The surface we are covering is a short helix, the proline-containing loop that follows it, and some charged side chains nearby, all on a gammaproteobacterial ribosomal RNA small subunit methyltransferase D. Against it sits an 84-residue minibinder, making contact through two helices.

Here is the target: MAKASGNRLRIIGGQWRSRMLPFPDVEGLRPTTDRVRETVFNWLQPYLPGARVLDVFAGSGALGFEALSREAEQVTFFEKHPTAAKQLQDNAKTLQANNARIQQGDALSLLAMETAPFHIIFLDPPFKKDLLPNCIELIEQHSLTQTGSWVYIESEQELTQLAIPHHWRLHREKKAGQVKLRLFEVMDR

And here is the starting binder: MSSASRRRRARRRRQFLLRLRQLLRRIRSAIKRARSSNGPNNPRELAYIPRLIRQLVRVIRNELQNENDDDDDDDDDDDDDDDQ

Folding the sequences together gives this model.
Amino acid sequence: MAKASGNRLRIIGGQWRSRMLPFPDVEGLRPTTDRVRETVFNWLQPYLPGARVLDVFAGSGALGFEALSREAEQVTFFEKHPTAAKQLQDNAKTLQANNARIQQGDALSLLAMETAPFHIIFLDPPFKKDLLPNCIELIEQHSLTQTGSWVYIESEQELTQLAIPHHWRLHREKKAGQVKLRLFEVMDR
Amino acid sequence: MSSASRRRRARRRRQFLLRLRQLLRRIRSAIKRARSSNGPNNPRELAYIPRLIRQLVRVIRNELQNENDDDDDDDDDDDDDDDQ
């Protein structure tokens, strides 16, 4: 009973450095490159130990599993596709990650159900679906950040008009090919 | 000590201070949440606080080890992580 070989992601650092995890071939799943992940986690490294993390558009889990590898307290993964969500659960089991909370469902619906703040939120939605404004609104409406939280937004470079709450201070920004990477610190209101 | 070595030490010290500040902030916030009668997971906050303290101790221990390595050797490789 051979398991089909598919795409694999590599964990870059932390306790699972160099581990390879499968992810399914699902339409619209866009794996973050190693270089982008390296950049993002170089920015986040001092803030990861003990952090409660949300991976809103988990996909392959590249961001969320990297955060767990780097000592996040807990990562919650939202993933809409049942096959991708199942693979996230299988990968968490393989890594023996008791602190991965995987929820299958629509990201906006799941955001509306959360009630406690996160220290770090990853927003890496499918490009050109105009999902970011609604995510940001729900995050603010349901108080899913607190002072000192970090919000990472990955988007297409062409997205120049995104309303950012005034208390989210841009901390880091980089262009990497066709992708724009932004990290915000949440300040006092 | 070389220029490159001084820059590496400065970056590690900055990272250390940032980690300390964040962990202390998280401990304070978790204590506040554990005291709230309206919190949905007060037992989870109480269990979280000792884990944060262990993380804090580990961060301090790693910094002390790095300072010793810098004093003894200019080649500052990534150490094995005894505290993983």

Every structure and binding effect you'll hear about is computed; nothing has been measured. A script picks the swaps, and each trial is compared with the parent, the best design so far. Swapped residues always belong to the binder, and the partners they touch to the target.

Our first trial changes arginine 19 to glutamate, arginine 44 to phenylalanine and aspartate 78 to serine. Arg19, in the first helix, rests on the target's Pro46; Arg44, in the second, sits near the like-charged Arg52; Asp78, in the tail, has no lasting partner. With these swaps in place, predicted binding falls sharply. The variant has no reliable placement, so we can't assign blame, though only position 19 was resting on the target.

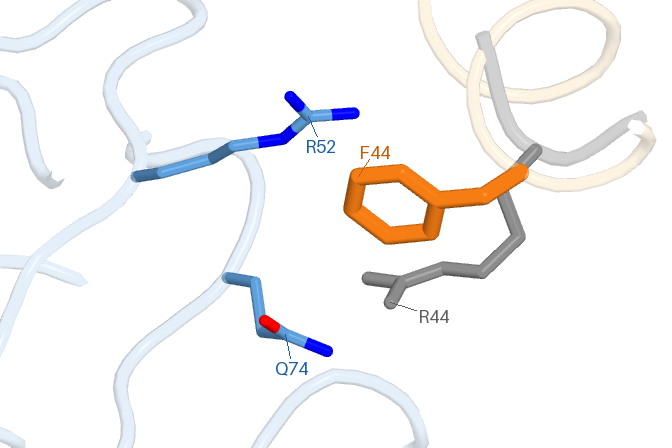
Arginine 44 to phenylalanine near target Arg52 and Gln74, overlaid on the parent's pose, with the old side chain gray, the new orange and target residues blue. The close-ups each come from a single predicted structure, whose polar contacts are dashed; some don't hold up in repeat predictions, and the text doesn't count them.

Next is leucine 18 to tyrosine, in the first helix, where the leucine lies against Pro46. With tyrosine, the modelled complex seems far more loosely bound. No convincing arrangement emerges; perhaps a long, rigid ring with a polar tip can't fit where leucine does.

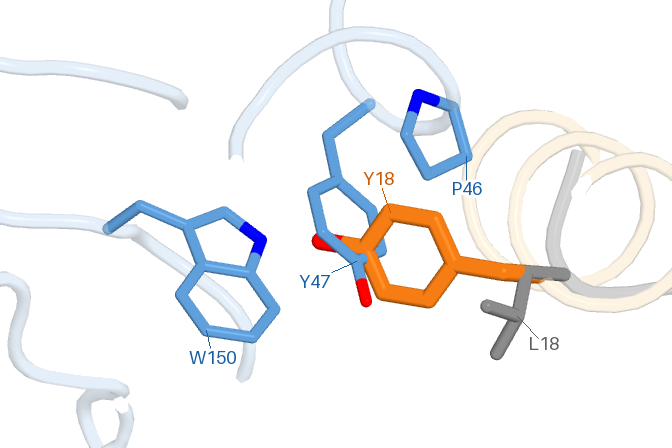
Leucine 18 to tyrosine, overlaid on the parent's pose, with target Pro46, Tyr47 and Trp150.

Now take arginine 19 to asparagine, leucine 23 to tyrosine and arginine 51 to lysine. The old residues touch Pro46, Pro49 and Glu73 respectively, the last through a salt bridge. Here's my read of the prediction: probably a large loss in affinity. The docking becomes uncertain. Lysine keeps the charge, so I suspect the altered proline contacts, but nothing separates the three.

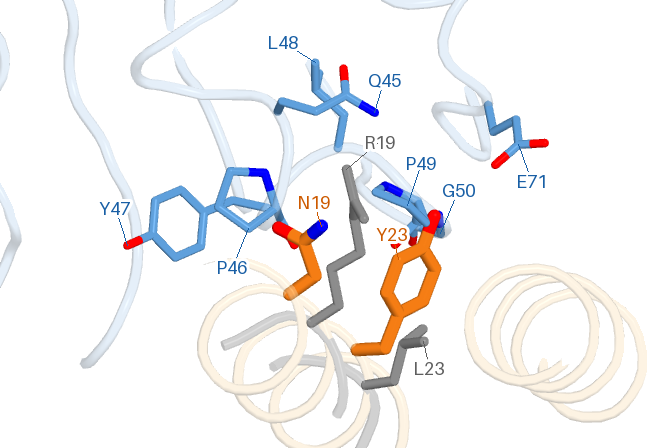
Leucine 23 to tyrosine and arginine 19 to asparagine, overlaid on the parent's pose, along target Gln45 through Gly50.

The fourth trial is serine 29 to aspartate, at a first-helix position with no regular target contact. Relative to the parent, the swap makes the predicted interaction stronger, and we carry it forward. Asp29 only grazes Gln146, which hardly explains the gain. Possibly a negative charge steadies this arginine-rich helix.

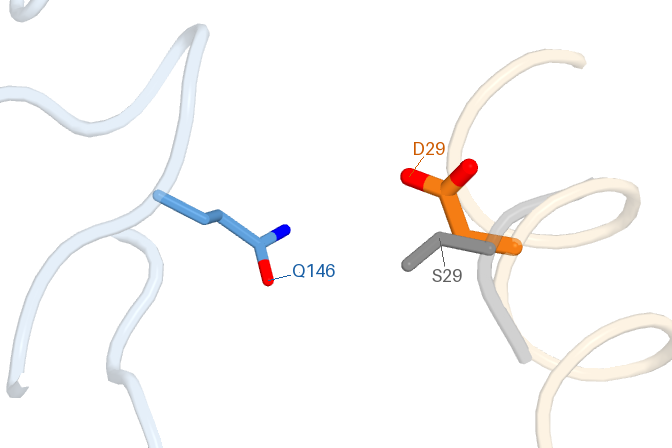
Serine 29 to aspartate, with target Gln146.

Then come arginine 26 to phenylalanine and, in the uninvolved tail, aspartate 78 to glutamate and glutamine 84 to arginine. Arg26 hydrogen-bonds to the backbone of the target's Tyr47 and Pro49 and leans on Ala51 and His119. Of the two designs, the better predicted binder is the parent, by far. The variant finds no dependable position. Phenylalanine's ring cannot supply those hydrogen bonds, a likely cause, although the tail changes too.

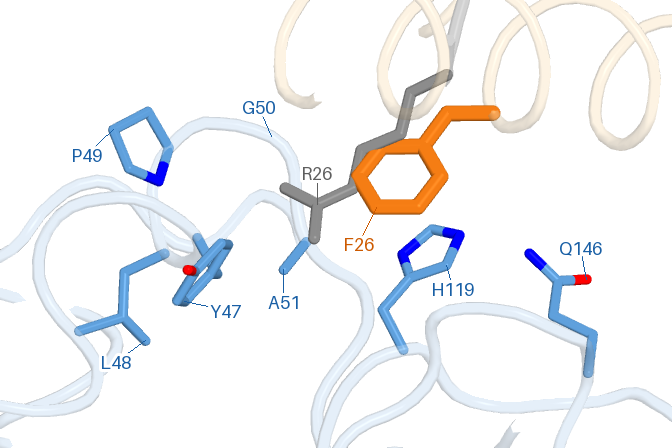
Arginine 26 to phenylalanine, with target Tyr47, Pro49, Ala51 and His119.

We return to the residue resting on Pro46, with arginine 19 to proline alone. With proline in place, computed binding drops steeply. There is no trustworthy complex to inspect, but proline lacks the backbone NH a helix needs, and probably distorts this one where it meets the target.

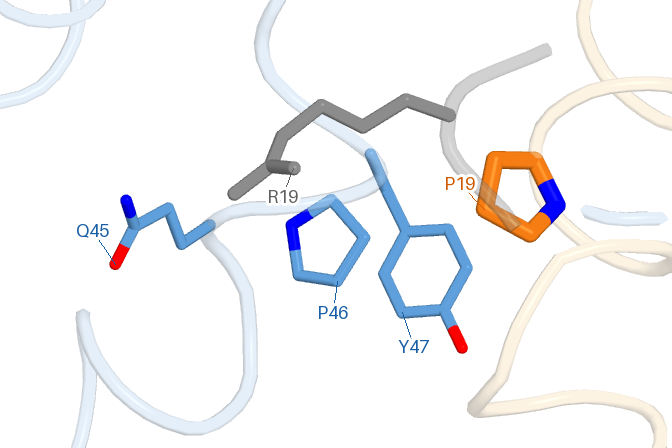
Arginine 19 to proline, with target Gln45, Pro46 and Tyr47.

The next trial pairs arginine 19 to tryptophan, at that same Pro46 contact, with aspartate 80 to asparagine and glutamine 84 to valine, both clear of the target. With these, the predicted complex seems much more loosely bound. Its geometry is unresolved. Tryptophan may be too broad for the spot, though it isn't tested alone.

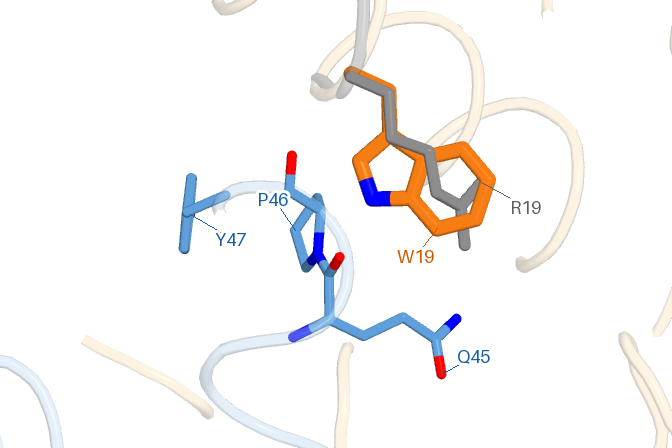
Arginine 19 to tryptophan, overlaid on the parent's pose, with target Gln45, Pro46 and Tyr47.

Consider arginine 25 to alanine together with tyrosine 48 to arginine. Arg25 just brushes Gly148. Tyr48, in the second helix, hydrogen-bonds to the backbone of Gly50 and lies against Arg52 and Glu73. My read on this pair: probably a large loss in predicted affinity. The binder no longer settles into a clear position. Tyr48 has more contacts to lose, making it the likelier cause.

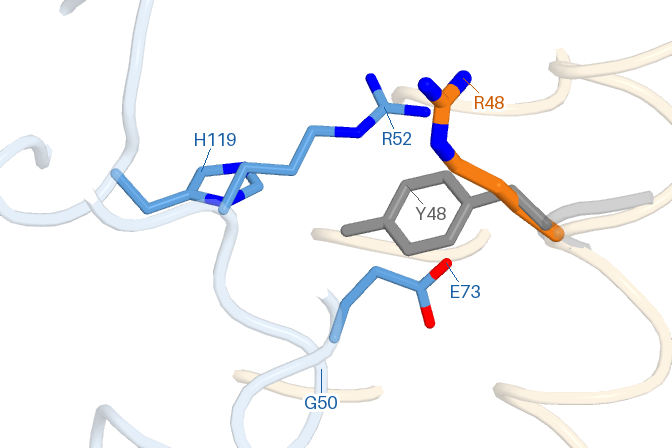
Tyrosine 48 to arginine, overlaid on the parent's pose, with target Gly50, Arg52, Glu73 and His119.

Back at the leucine beside Pro46, we try leucine 18 to isoleucine. The swap makes the computed interaction neither stronger nor weaker, so the parent stays. Ile18 keeps Pro46 and also reaches Tyr47. Set beside the tyrosine result, that suggests a place for a medium-sized aliphatic side chain.

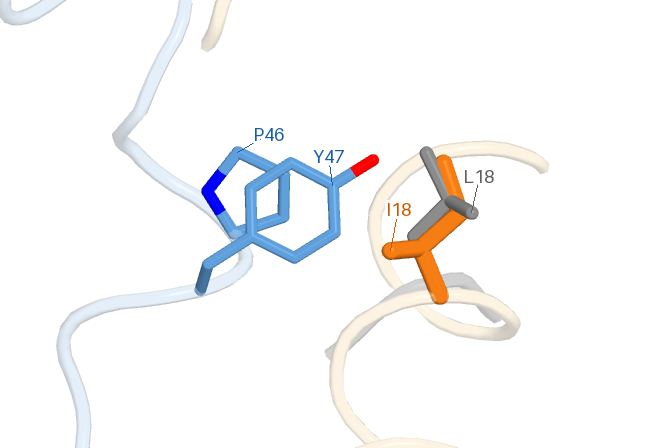
Leucine 18 to isoleucine, with target Pro46 and Tyr47.

Earlier in that helix, we change arginine 11 to lysine and glutamine 15 to asparagine. Arg11 has no consistent partner, while Gln15 sits against Pro46. Between parent and variant, the better predicted binder is the variant, which becomes our parent. Lys11 hydrogen-bonds to Asn42, and the shorter Asn15 only skims Gln45 and Pro46. The new bond may help, but the swaps share the credit.

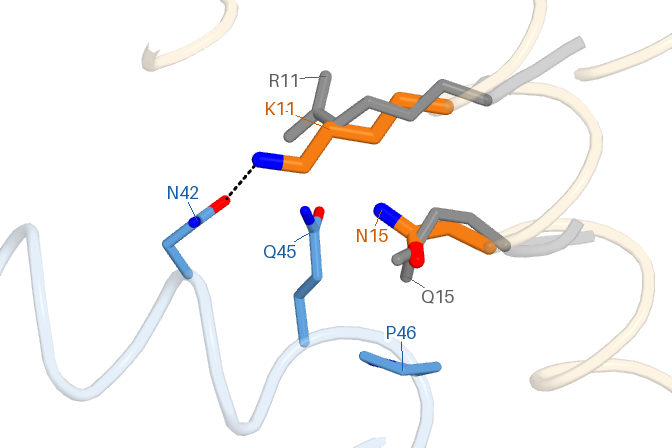
Glutamine 15 to asparagine and arginine 11 to lysine, with target Asn42, Gln45 and Pro46.

The eleventh trial combines arginine 19 to methionine, arginine 26 to phenylalanine and tyrosine 48 to arginine. Arg19 now touches both Pro46 and Pro49, and the other two hold the target's backbone. With these in place, modelled binding falls a long way. The binder shifts. Met19 keeps both prolines and adds Gln45, Phe26 lies against Gly50 and His119, and Arg48 pairs with Glu73 but approaches the positive Arg52.

Elsewhere, the binder's Glu45 loses its salt bridge to Arg52, Arg33 moves away from that same residue, and the binder's Leu52 leaves Gly50. The backbone hydrogen bonds from positions 26 and 48 are gone, and I infer that they help hold the binder in register.

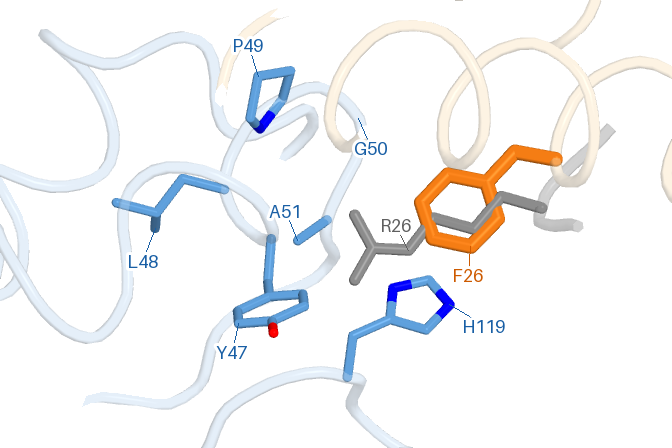
Arginine 26 to phenylalanine, with target Tyr47 through Ala51 and His119.

Now we have arginine 19 to isoleucine, again over the two prolines, plus asparagine 41 to alanine, in a loop that doesn't engage the target. The predicted complex seems just as tightly bound, and we keep the parent. Ile19 retains both prolines, and Ala41 stays unengaged. So the charge at 19 looks dispensable; arginine may be contributing mainly its hydrocarbon stem.

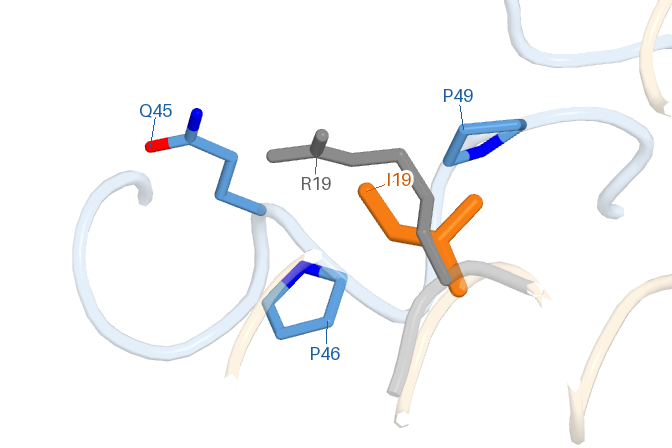
Arginine 19 to isoleucine, with target Gln45, Pro46 and Pro49.

Next come aspartate 29 to glutamate, tyrosine 48 to histidine and arginine 58 to glutamate. Asp29 grazes Gln146, Tyr48 contacts Gly50, Arg52 and Glu73, and Arg58 forms a salt bridge with Glu71. I read the prediction as probably a major loss in affinity. No credible docking appears. Histidine may be too short to reach Gly50, and Glu58 would face a like charge; either could be responsible.

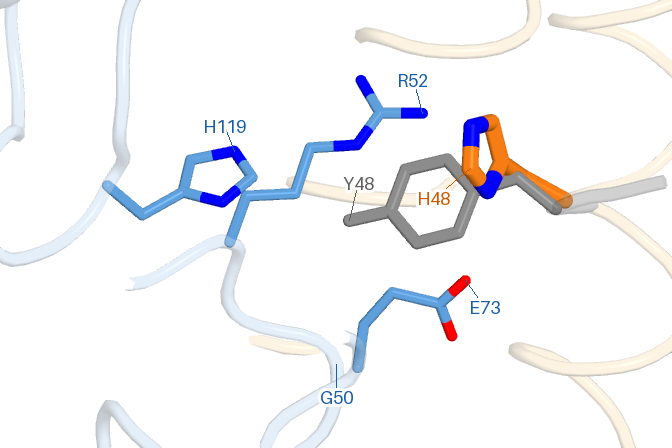
Tyrosine 48 to histidine, overlaid on the parent's pose, with target Gly50, Arg52, Glu73 and His119.

Another trial changes arginine 33 to alanine, arginine 44 to glutamate and glutamine 55 to leucine. Both arginines sit near the target's Arg52. Gln55, in the second helix, touches Pro49 and hydrogen-bonds to the backbone of Gly50 and Glu71. Relative to the parent, these make the predicted interaction stronger, and all three go forward. Ala33 and Glu44 make no lasting contact, while Leu55 nestles against Pro49 and Glu71 without the hydrogen bonds. Less repulsion and better nonpolar packing are both plausible reasons, and we can't tell them apart.

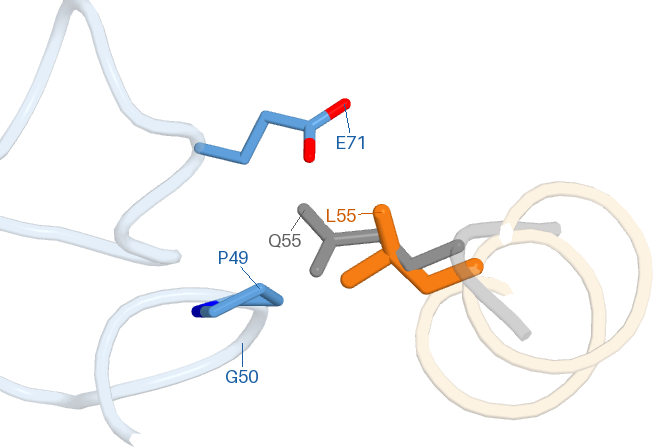
Glutamine 55 to leucine, with target Pro49, Gly50 and Glu71.

Then there's aspartate 70 to proline, at the far end of the second helix, away from the target. Of parent and variant, neither is the better predicted binder, so we leave it behind. Pro70 has no partner either, and any kink here is presumably too remote to matter.

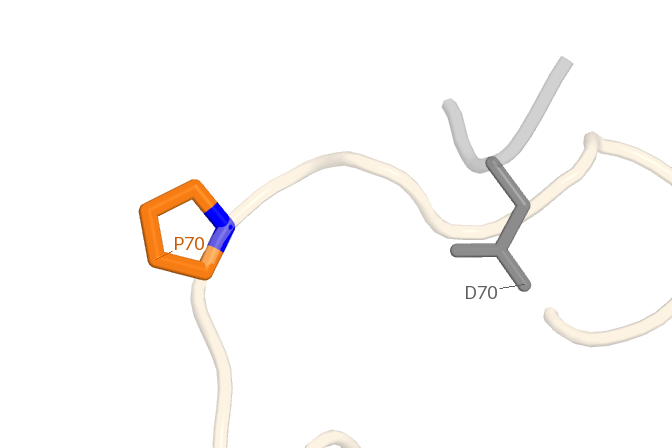
Aspartate 70 to proline, with the parent overlaid on the new pose and no target residue near enough to draw.

We turn to glutamine 22 to valine, where the glutamine lies against Tyr47. With valine in place, predicted binding stays level, and the parent stands. Val22 keeps that contact, suggesting the ring needs no polar partner here.

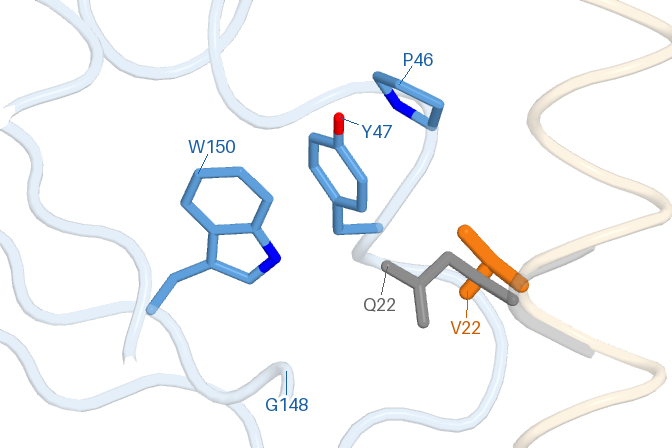
Glutamine 22 to valine, with target Pro46, Tyr47, Gly148 and Trp150.

Now take tyrosine 48 to arginine by itself, replacing the ring that bonds to Gly50 and rests on Arg52 and Glu73. With this swap, the modelled complex seems far more loosely bound. Arg48 gains a salt bridge to Glu73, but loses the backbone hydrogen bond and brings positive charge beside Arg52. Apparently the bridge can't repay those costs, and this swap alone suffices for a large predicted loss.

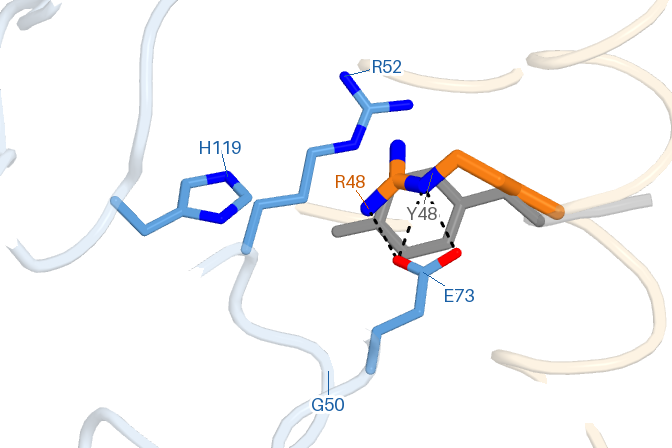
Tyrosine 48 to arginine, with target Gly50, Arg52, Glu73 and His119.

The best design overall therefore carries Lys11, Asn15, Asp29, Ala33, Glu44 and Leu55. It is predicted to bind far better than the start, through a confidently modelled interface, although Lys11's hydrogen bond isn't among its final contacts.

Here is its sequence: MSSASRRRRAKRRRNFLLRLRQLLRRIRDAIKAARSSNGPNNPEELAYIPRLIRLLVRVIRNELQNENDDDDDDDDDDDDDDDQ

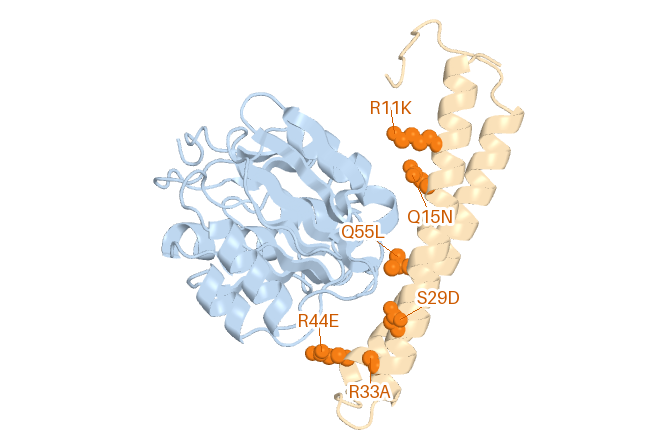
The final complex, with the target pale blue, the binder pale orange and side chains that differ from the start as orange spheres.

So what does this target want? The predictions favor covering its Pro46, Tyr47, Pro49 and Gly50 with hydrocarbon: leucine or isoleucine at binder position 18, arginine or isoleucine at 19, glutamine or valine at 22, and leucines at 23, 52 and 55. They favor Arg26 and Tyr48 for hydrogen bonds to the target's backbone, with the evidence firmest for Tyr48. Around these, the favored design matches charges, with binder Glu45 facing Arg52, Arg51 facing Glu73 and Arg58 facing Glu71, and it keeps aspartate at 29.

The predictions argue against tyrosine at 18, proline at 19 and arginine at 48. More tentatively, because those swaps come in groups, they discourage large rings at 19, 23 and 26, a negative charge at 58, and other positive side chains crowding the target's Arg52.